Binding a mixed greasy and polar site on a bacterial DUF3375 family protein

This site on a bacterial DUF3375 family protein asks a binder to handle two kinds of chemistry at once. Its helices present leucines and tryptophans, which favor burial, beside charged side chains and backbone groups that need partners when water is displaced.

Target sequence: MALDYTTLDILRQNHPAWRLLRAQHAPLVASFLHRVFIVPNVRILSQADLVEALEDELFALRQQQGADLFPGTAQNYLNDWADNEKGWLRKFYPEGTDEPHFDLTAATEKALSWLEGLTE

The starting design, an 87-residue minibinder: SNNFSLDELIKLAKEKFSKFIEKMKGEDKKKLEEAKKLFNELVEKQEKERTKKAQNKIIFVILQLEGHLEDDKANVPNLIMALKMLL

Predicted complex (target, then binder):
């Protein structure tokens, strides 16, 4: 590997894929986004569908792992993941609708592909 | 070649895990003991396999530990989830 600590630190701060892989919530983010976008080969989901799916995921995880795990709401997490600082989702408004829709960023697709290789 | 060996990666992971345990020593002792057990199991499994996949699993653990050590919101259950994901 031709990378040193300084180069890794720069990439860690700037690249969304690295930010995902080091995020303490990476297990939630990666497993959820893989399940709703990658597995069914879905490119775009409405905010309403994503909120409903993430609410179900959070409920299941809290039952399994404890009620204090993941203290935010589904909407809070989706907004956070789409924030420019994260860059894991892209939020946009399709022509003819006022409802936000989301797709994965390229960085997230790369990170999920890498993680998928680890769990097989 | 400047590639990290699996043994170097495991050494780094152990160093960061020790710092994580020290940072979280005021937390639920049962959860901390579970994290130790899972971490040790994961490391032992990768030491036996010694594949590129094993290296990448240890790299992911290092990244997770760095995130928890940097973040004031570090969380033992979240690290447990990451370790279980790799086992």
């Amino acid at each position: 590997m031709a990378l040193d600590y300084t180069t890794l630190d720069i990439l860690r701060q700037n690249h969304p894929a690295w930010r995902l892989l080091r995020a303490q919530h990476a297990p939630l983010v990666a497993s959820f986004l893989h399940r709703v976008f990658i597995v069914p080969n879905v490119r775009i989901l409405s905010q309403a569908d994503l909120v409903e799916a993430l609410e179900d995921e959070l409920f299941a995880l809290r039952q399994q792992q404890g009620a204090d795990l993941f203290p935010g709401t589904a909407q809070n997490y989706l907004n956070d993941w789409a924030d420019n600082e994260k860059g894991w989702l892209r939020k946009f408004y399709p022509e003819g609708t006022d409802e936000p829709h989301f797709d994965l960023t390229a960085a997230t697709e790369k990170a999920l592909s890498w993680l998928e290789g680890l769990t097989e | 070649s400047n590639n990290f060996s699996l043994d170097e990666l495991i050494k780094l992971a152990k160093e960061k895990f020790s710092k994580f345990i020290e940072k979280m020593k005021g937390e639920d002792k049962k959860k901390l003991e579970e994290a130790k057990k899972l971490f040790n199991e994961l490391v032992e499994k990768q030491e036996k396999e010694r594949t590129k996949k094993a290296q990448n699993k240890i790299i992911f653990v290092i990244l997770q530990l760095e995130g928890h050590l940097e973040d004031d919101k570090a969380n033992v259950p979240n690290l447990i989830m990451a370790l279980k994901m790799l086992l």

The binder meets the target mainly through its third and fourth helices. Each round mutates the reference, the best binder so far. All structures and outcomes here are a model's predictions, not laboratory measurements.

Round 1 changes Gln55 to Lys and Pro77 to Val. Gln55 has no steady target contact, while Pro77 rests on target Leu69. Predicted binding is sharply reduced. The binder cannot be placed reliably, so contacts cannot show which mutation is responsible.

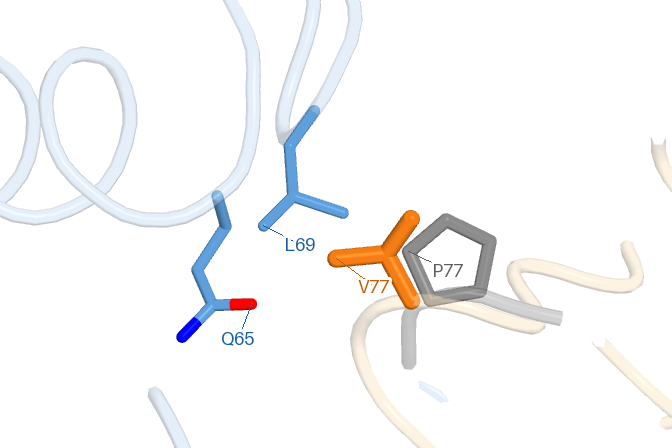
Pro77 to Val, overlaid on the reference pose near target Gln65 and Leu69, with the old side chain gray, the new orange and target residues blue. The close-ups each come from a single predicted structure, whose polar contacts are dashed; only those that persist from model to model count as bonds in the text.

Round 2 pairs Lys53 to Ile with Gln64 to Arg. Lys53 touches target Leu118 and hydrogen-bonds to the Glu120 backbone; Gln64 hydrogen-bonds to the backbone of target Leu21 and Ala23. The variant scores far below the reference, with no dependable pose. Isoleucine has no polar group, and arginine may be too long for glutamine's place.

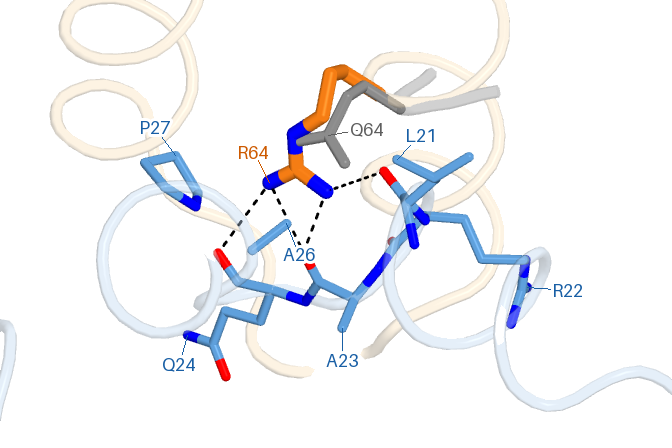
Gln64 to Arg, beside target Leu21 and Ala23.

Round 3 tries Gln64 to Val and His68 to Gln, altering that backbone-binding glutamine and a histidine lying against target Gln24. The pair is expected to reduce affinity greatly. No clear pose emerges, perhaps because valine cannot supply glutamine's hydrogen bonds.

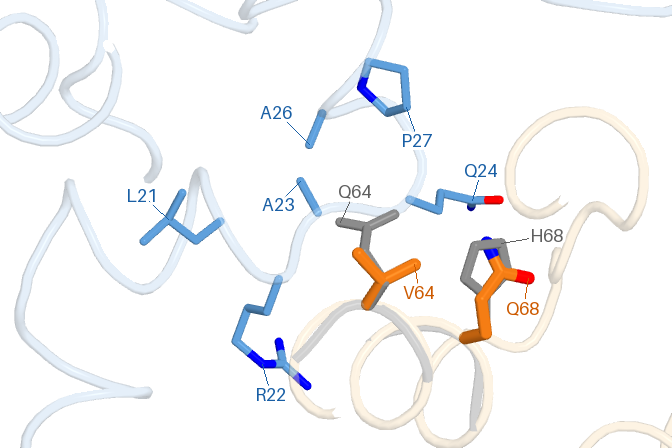
Gln64 to Val and His68 to Gln, overlaid near target Leu21, Ala23 and Gln24.

Round 4 introduces Glu27 to Gly in a loop and Val76 to Pro in the fourth helix, neither site steadily touching the target. Predicted binding is improved, and both are carried forward. The new residues also lack steady contacts, but binder His68 gains a hydrogen bond to target Gln24 and binder Asp71 settles against it. Binder Lys73 and Met85 lose contact with target Gln24 and Leu115, respectively. The benefit may be indirect, since proline suits a helix's start and glycine eases turns.

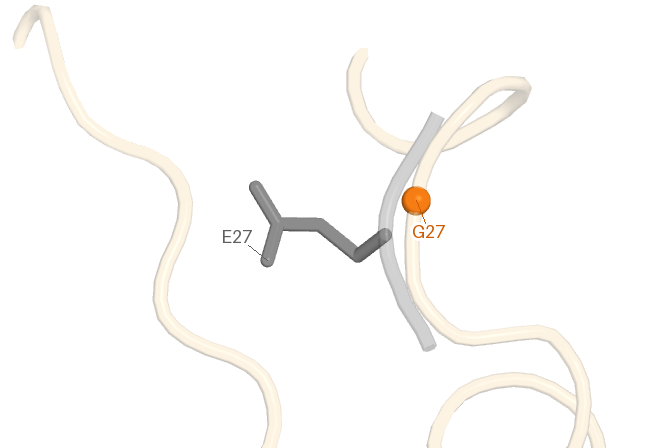
Glu27 to Gly, with no target residue nearby.

In round 5, Lys53 to Asn and Lys57 to Tyr replace one lysine that grazes target Gly117, Leu118 and Glu120 and another that lies on Leu118. This is predicted to diminish binding severely. The placement becomes uncertain; long, flexible, positive side chains may better suit the target's acidic end.

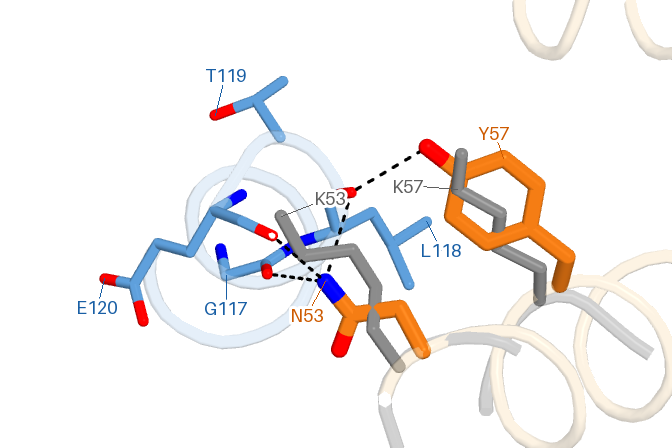
Lys53 to Asn and Lys57 to Tyr, near target Gly117 through Glu120.

Round 6 combines Gln55 to His, outside the interface, with Met81 to Leu, where methionine touches target Pro27 and Phe70. Predicted binding is essentially unchanged, and the reference stays. Leucine keeps both contacts and adds target Gln65, while binder His68 loses its hydrogen bond. Either hydrophobic side chain seems adequate.

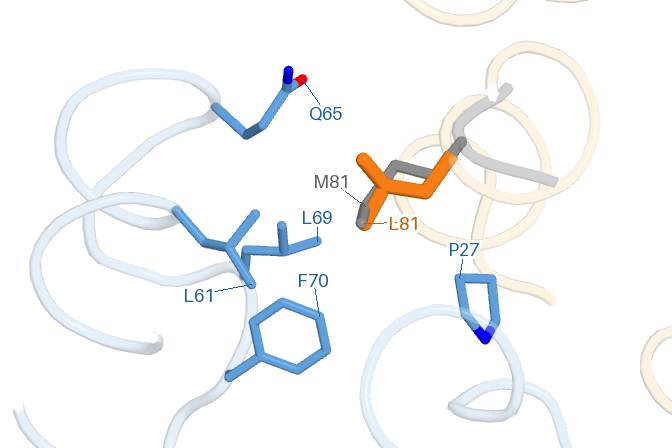
Met81 to Leu, near target Pro27, Gln65 and Phe70.

Round 7 makes Gln64 to Thr, at the target backbone contact, and Asn78 to Asp, against target Gln24. The design scores far below the reference and has no settled pose. Threonine may fall short of the backbone, and aspartate adds a charge that could be costly to bury.

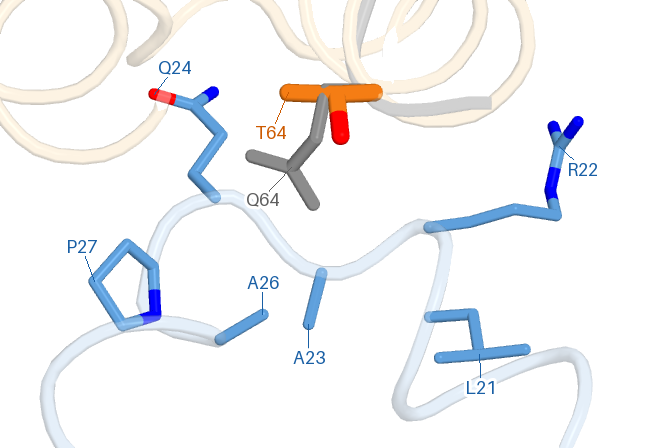
Gln64 to Thr, overlaid near target Leu21 and Ala23.

Round 8 brings Phe60 to Gln and Glu70 to Arg. Phe60 sits among target Leu21, Trp114, Leu115 and Leu118, and Glu70 forms a salt bridge with target Arg22. Predicted binding is greatly reduced, with no reliable placement. Either mutation could explain this: one puts a polar amide in a greasy patch, and the other brings like charges together.

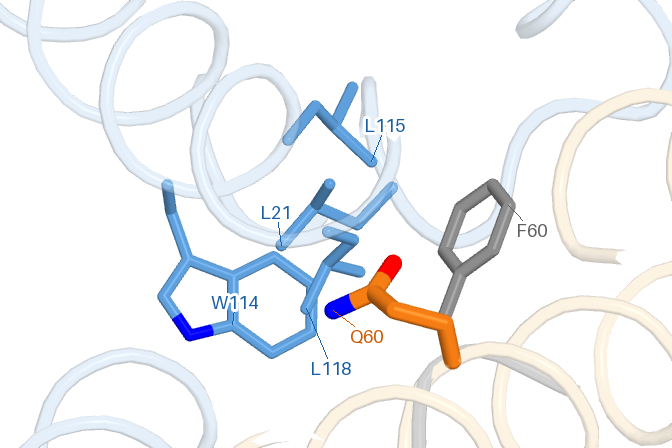
Phe60 to Gln, overlaid near target Leu21, Trp114, Leu115 and Leu118.

Round 9 joins Asn3 to Thr, at a loop position without steady contact, to Gln64 to Asp, facing the target backbone. It is expected to reduce affinity steeply. The pose is unresolved; aspartate is shorter and cannot donate hydrogen bonds, which may be the trouble.

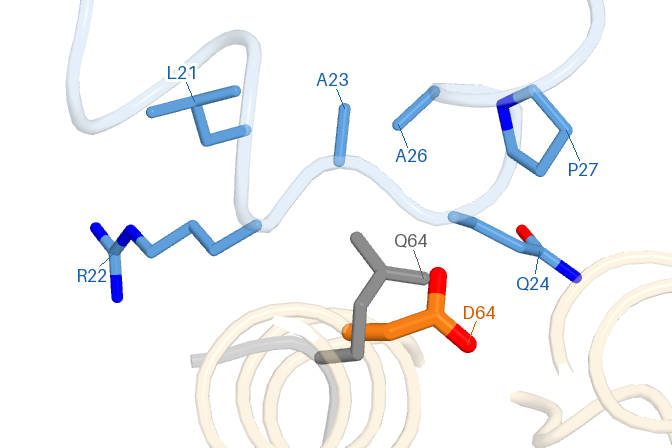
Gln64 to Asp, beside target Leu21 and Ala23.

Round 10 tests Asn2 to Leu and Gln64 to Glu, replacing residues that touch target Asp4 and the target backbone, respectively. The variant scores far below the reference, without a trustworthy pose. Glutamate has glutamine's reach, which suggests the amide donor matters, though Leu2 may contribute.

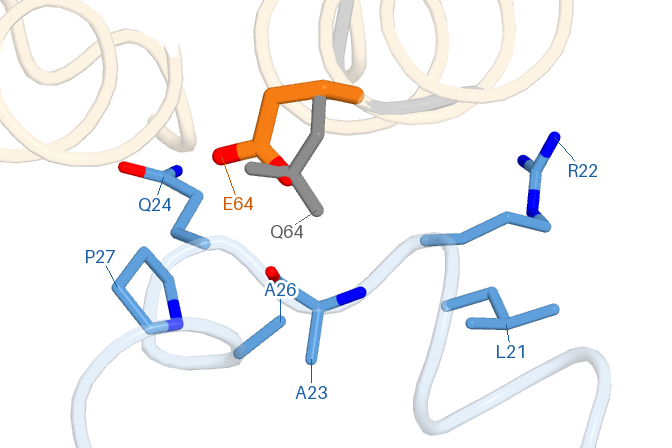
Gln64 to Glu, overlaid near target Leu21 and Ala23.

Round 11 couples Glu33 to Lys, off the interface in the second helix, with Gln64 to Val at the backbone contact. Predicted binding is heavily reduced, and the placement is unclear. Valine has now fared poorly with two different companions, pointing toward the missing glutamine.

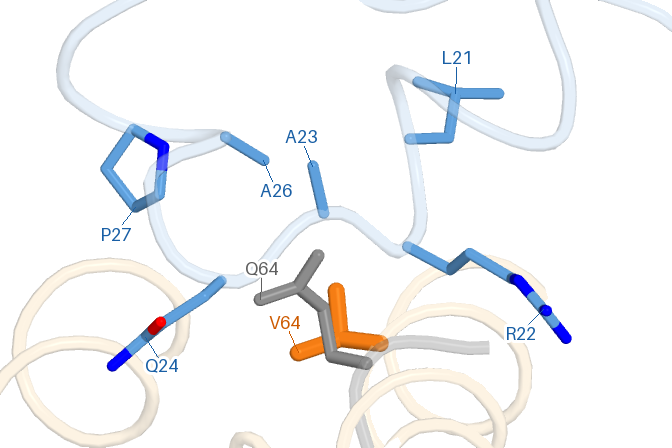
Gln64 to Val, beside target Leu21 and Ala23.

Round 12 changes Lys57 to Arg and Glu70 to Asn, the partners of target Leu118 and Arg22. The pair is predicted to diminish binding. Arg57 keeps its contact and adds a hydrogen bond to the Leu118 backbone, but Asn70 only brushes Arg22. Binder Glu66 also loses a salt bridge to that arginine, so lost charge pairing is a plausible cause.

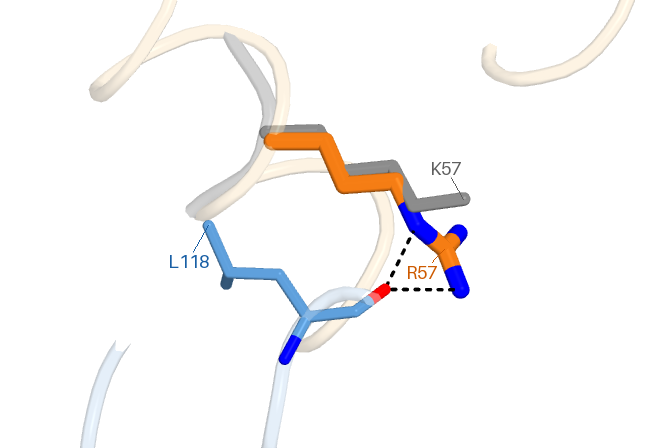
Lys57 to Arg, beside target Leu118.

Round 13 installs Leu63 to Trp and Leu86 to Trp. Leu63 nestles against target Trp18, Leu21 and Arg22, and Leu86 against target Leu118. The result scores far below the reference. No convincing pose is found, possibly because one or both rings are too bulky.

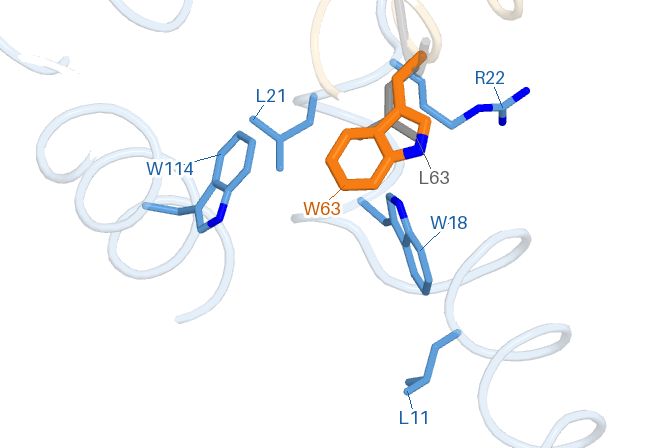
Leu63 to Trp, near target Trp18, Leu21 and Arg22.

Round 14 applies Leu63 to Ala and Glu70 to Gln, both at positions touching target Arg22. This is expected to reduce affinity greatly. Ala63 keeps leucine's neighbors but probably fills less space. Gln70 offers Arg22 a hydrogen bond in place of a salt bridge, and the bridge from binder Glu66 disappears too.

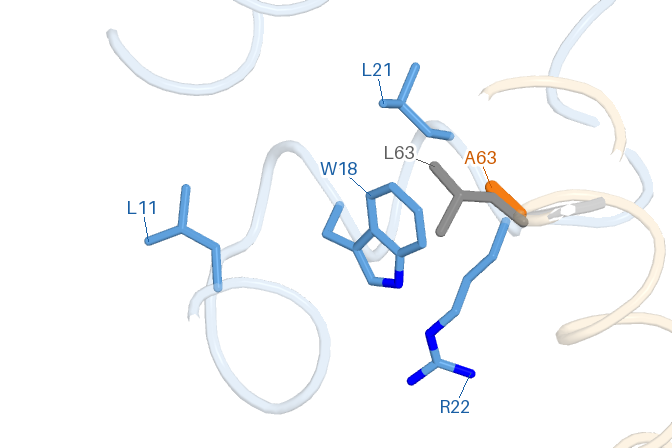
Leu63 to Ala, near target Trp18, Leu21 and Arg22.

Round 15 makes Phe4 to Tyr, in a loop with no steady contact at that position, and Pro77 to Val, against target Leu69. The pair is predicted to boost binding, and this design becomes the reference. Tyr4 meets target Tyr5, Val77 touches target Gln65 as well as Leu69, and the backbone of binder Asn75 bonds to target Gln24 while binder His68 loses its bond. Either mutation may help. Val77 also appeared in round 1, so that loss may reflect Lys55 or the absence of Pro76.

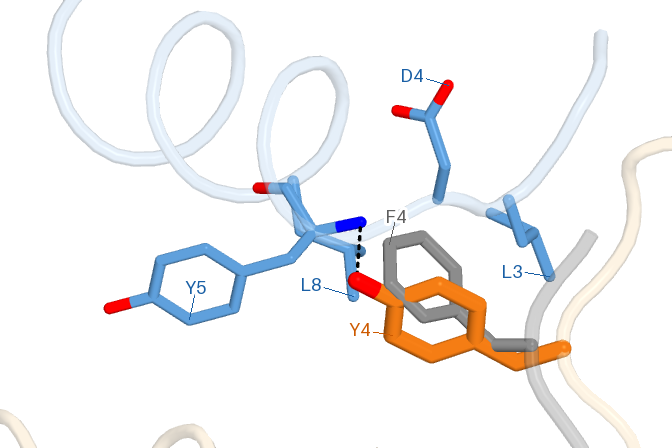
Phe4 to Tyr, near target Tyr5 and Leu8.

Round 16 tries Lys11 to Glu, away from the interface, and Asn75 to Lys, where asparagine contacts target Gln24 and Leu69. Predicted binding is about the same, so neither is kept. Lys75 retains the backbone bond to Gln24 and swaps the Leu69 contact for a hydrogen bond to the backbone of target Asp68, apparently an even trade.

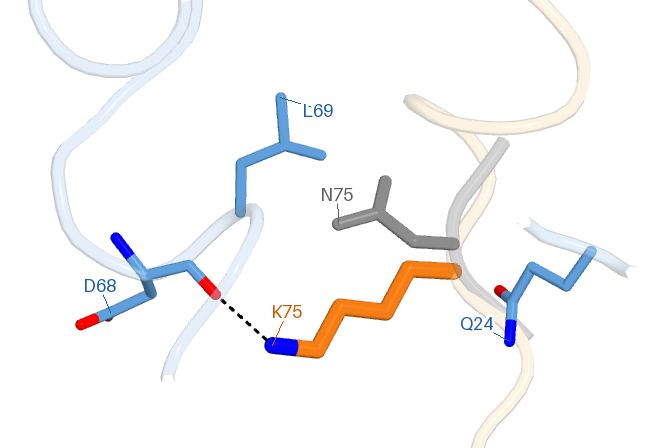
Asn75 to Lys, near target Gln24, Asp68 and Leu69.

Round 17 combines Leu63 to Ile, against target Trp18, Leu21 and Arg22, with Asn78 to Ser, against target Gln24. It scores far below the reference. Both residues keep their partners, so contacts do not explain the drop; isoleucine's different branching or serine's smaller size might.

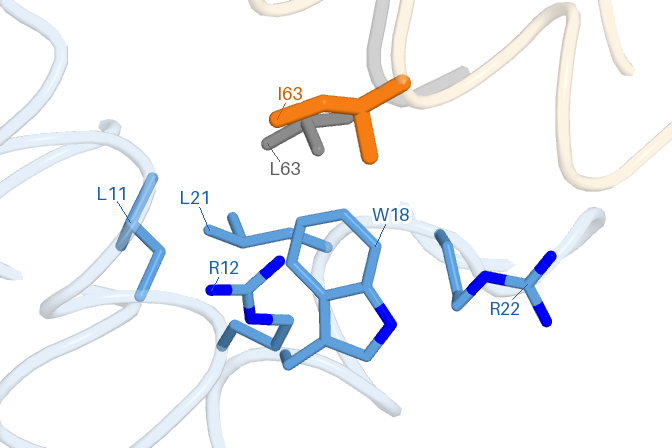
Leu63 to Ile, near target Trp18, Leu21 and Arg22.

Round 18 changes Asn56 to Trp and Val77 to Arg. Asn56 touches target Trp114, and Val77 target Gln65 and Leu69. Predicted binding is roughly unchanged, and the reference stands. Trp56 adds target Leu118, while Arg77 keeps Leu69, bonds to the Gln65 backbone and forms a salt bridge with target Asp68. The cost of ordering larger side chains may offset these gains.

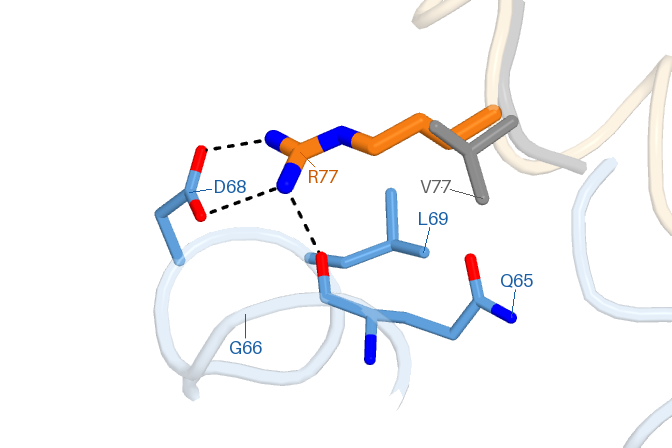
Val77 to Arg, near target Gln65, Asp68 and Leu69.

The best design comes from round 15 and carries Phe4 to Tyr, Glu27 to Gly, Val76 to Pro and Pro77 to Val. It scores far above the start, with a confidently predicted interface.

Its sequence: SNNYSLDELIKLAKEKFSKFIEKMKGGDKKKLEEAKKLFNELVEKQEKERTKKAQNKIIFVILQLEGHLEDDKANPVNLIMALKMLL

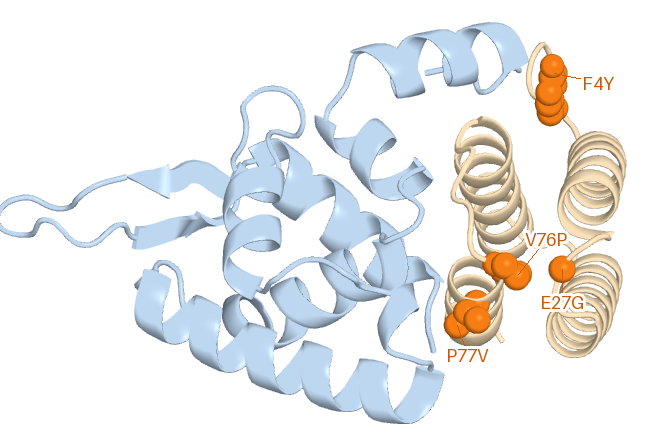
The final complex, with the target pale blue, the binder pale orange and side chains that differ from the start as orange spheres.

The predictions favor a binder anchored by its third helix, although paired mutations leave each residue's role an inference. That helix offers aromatic Phe60 to the patch around target Trp114, Leu63 to target Trp18 and Leu21, the Gln64 amide to the target backbone, and acidic Glu70 to target Arg22, with Lys53 and Lys57 along target Leu118. Around this core they favor Gly27 with Pro76 and Tyr4 with Val77, accept methionine or leucine at binder position 81, and allow some variety at 56, 75 and 77. They argue against replacing Gln64, resizing or rebranching Leu63, making position 60 polar, or removing the negative charge at 70.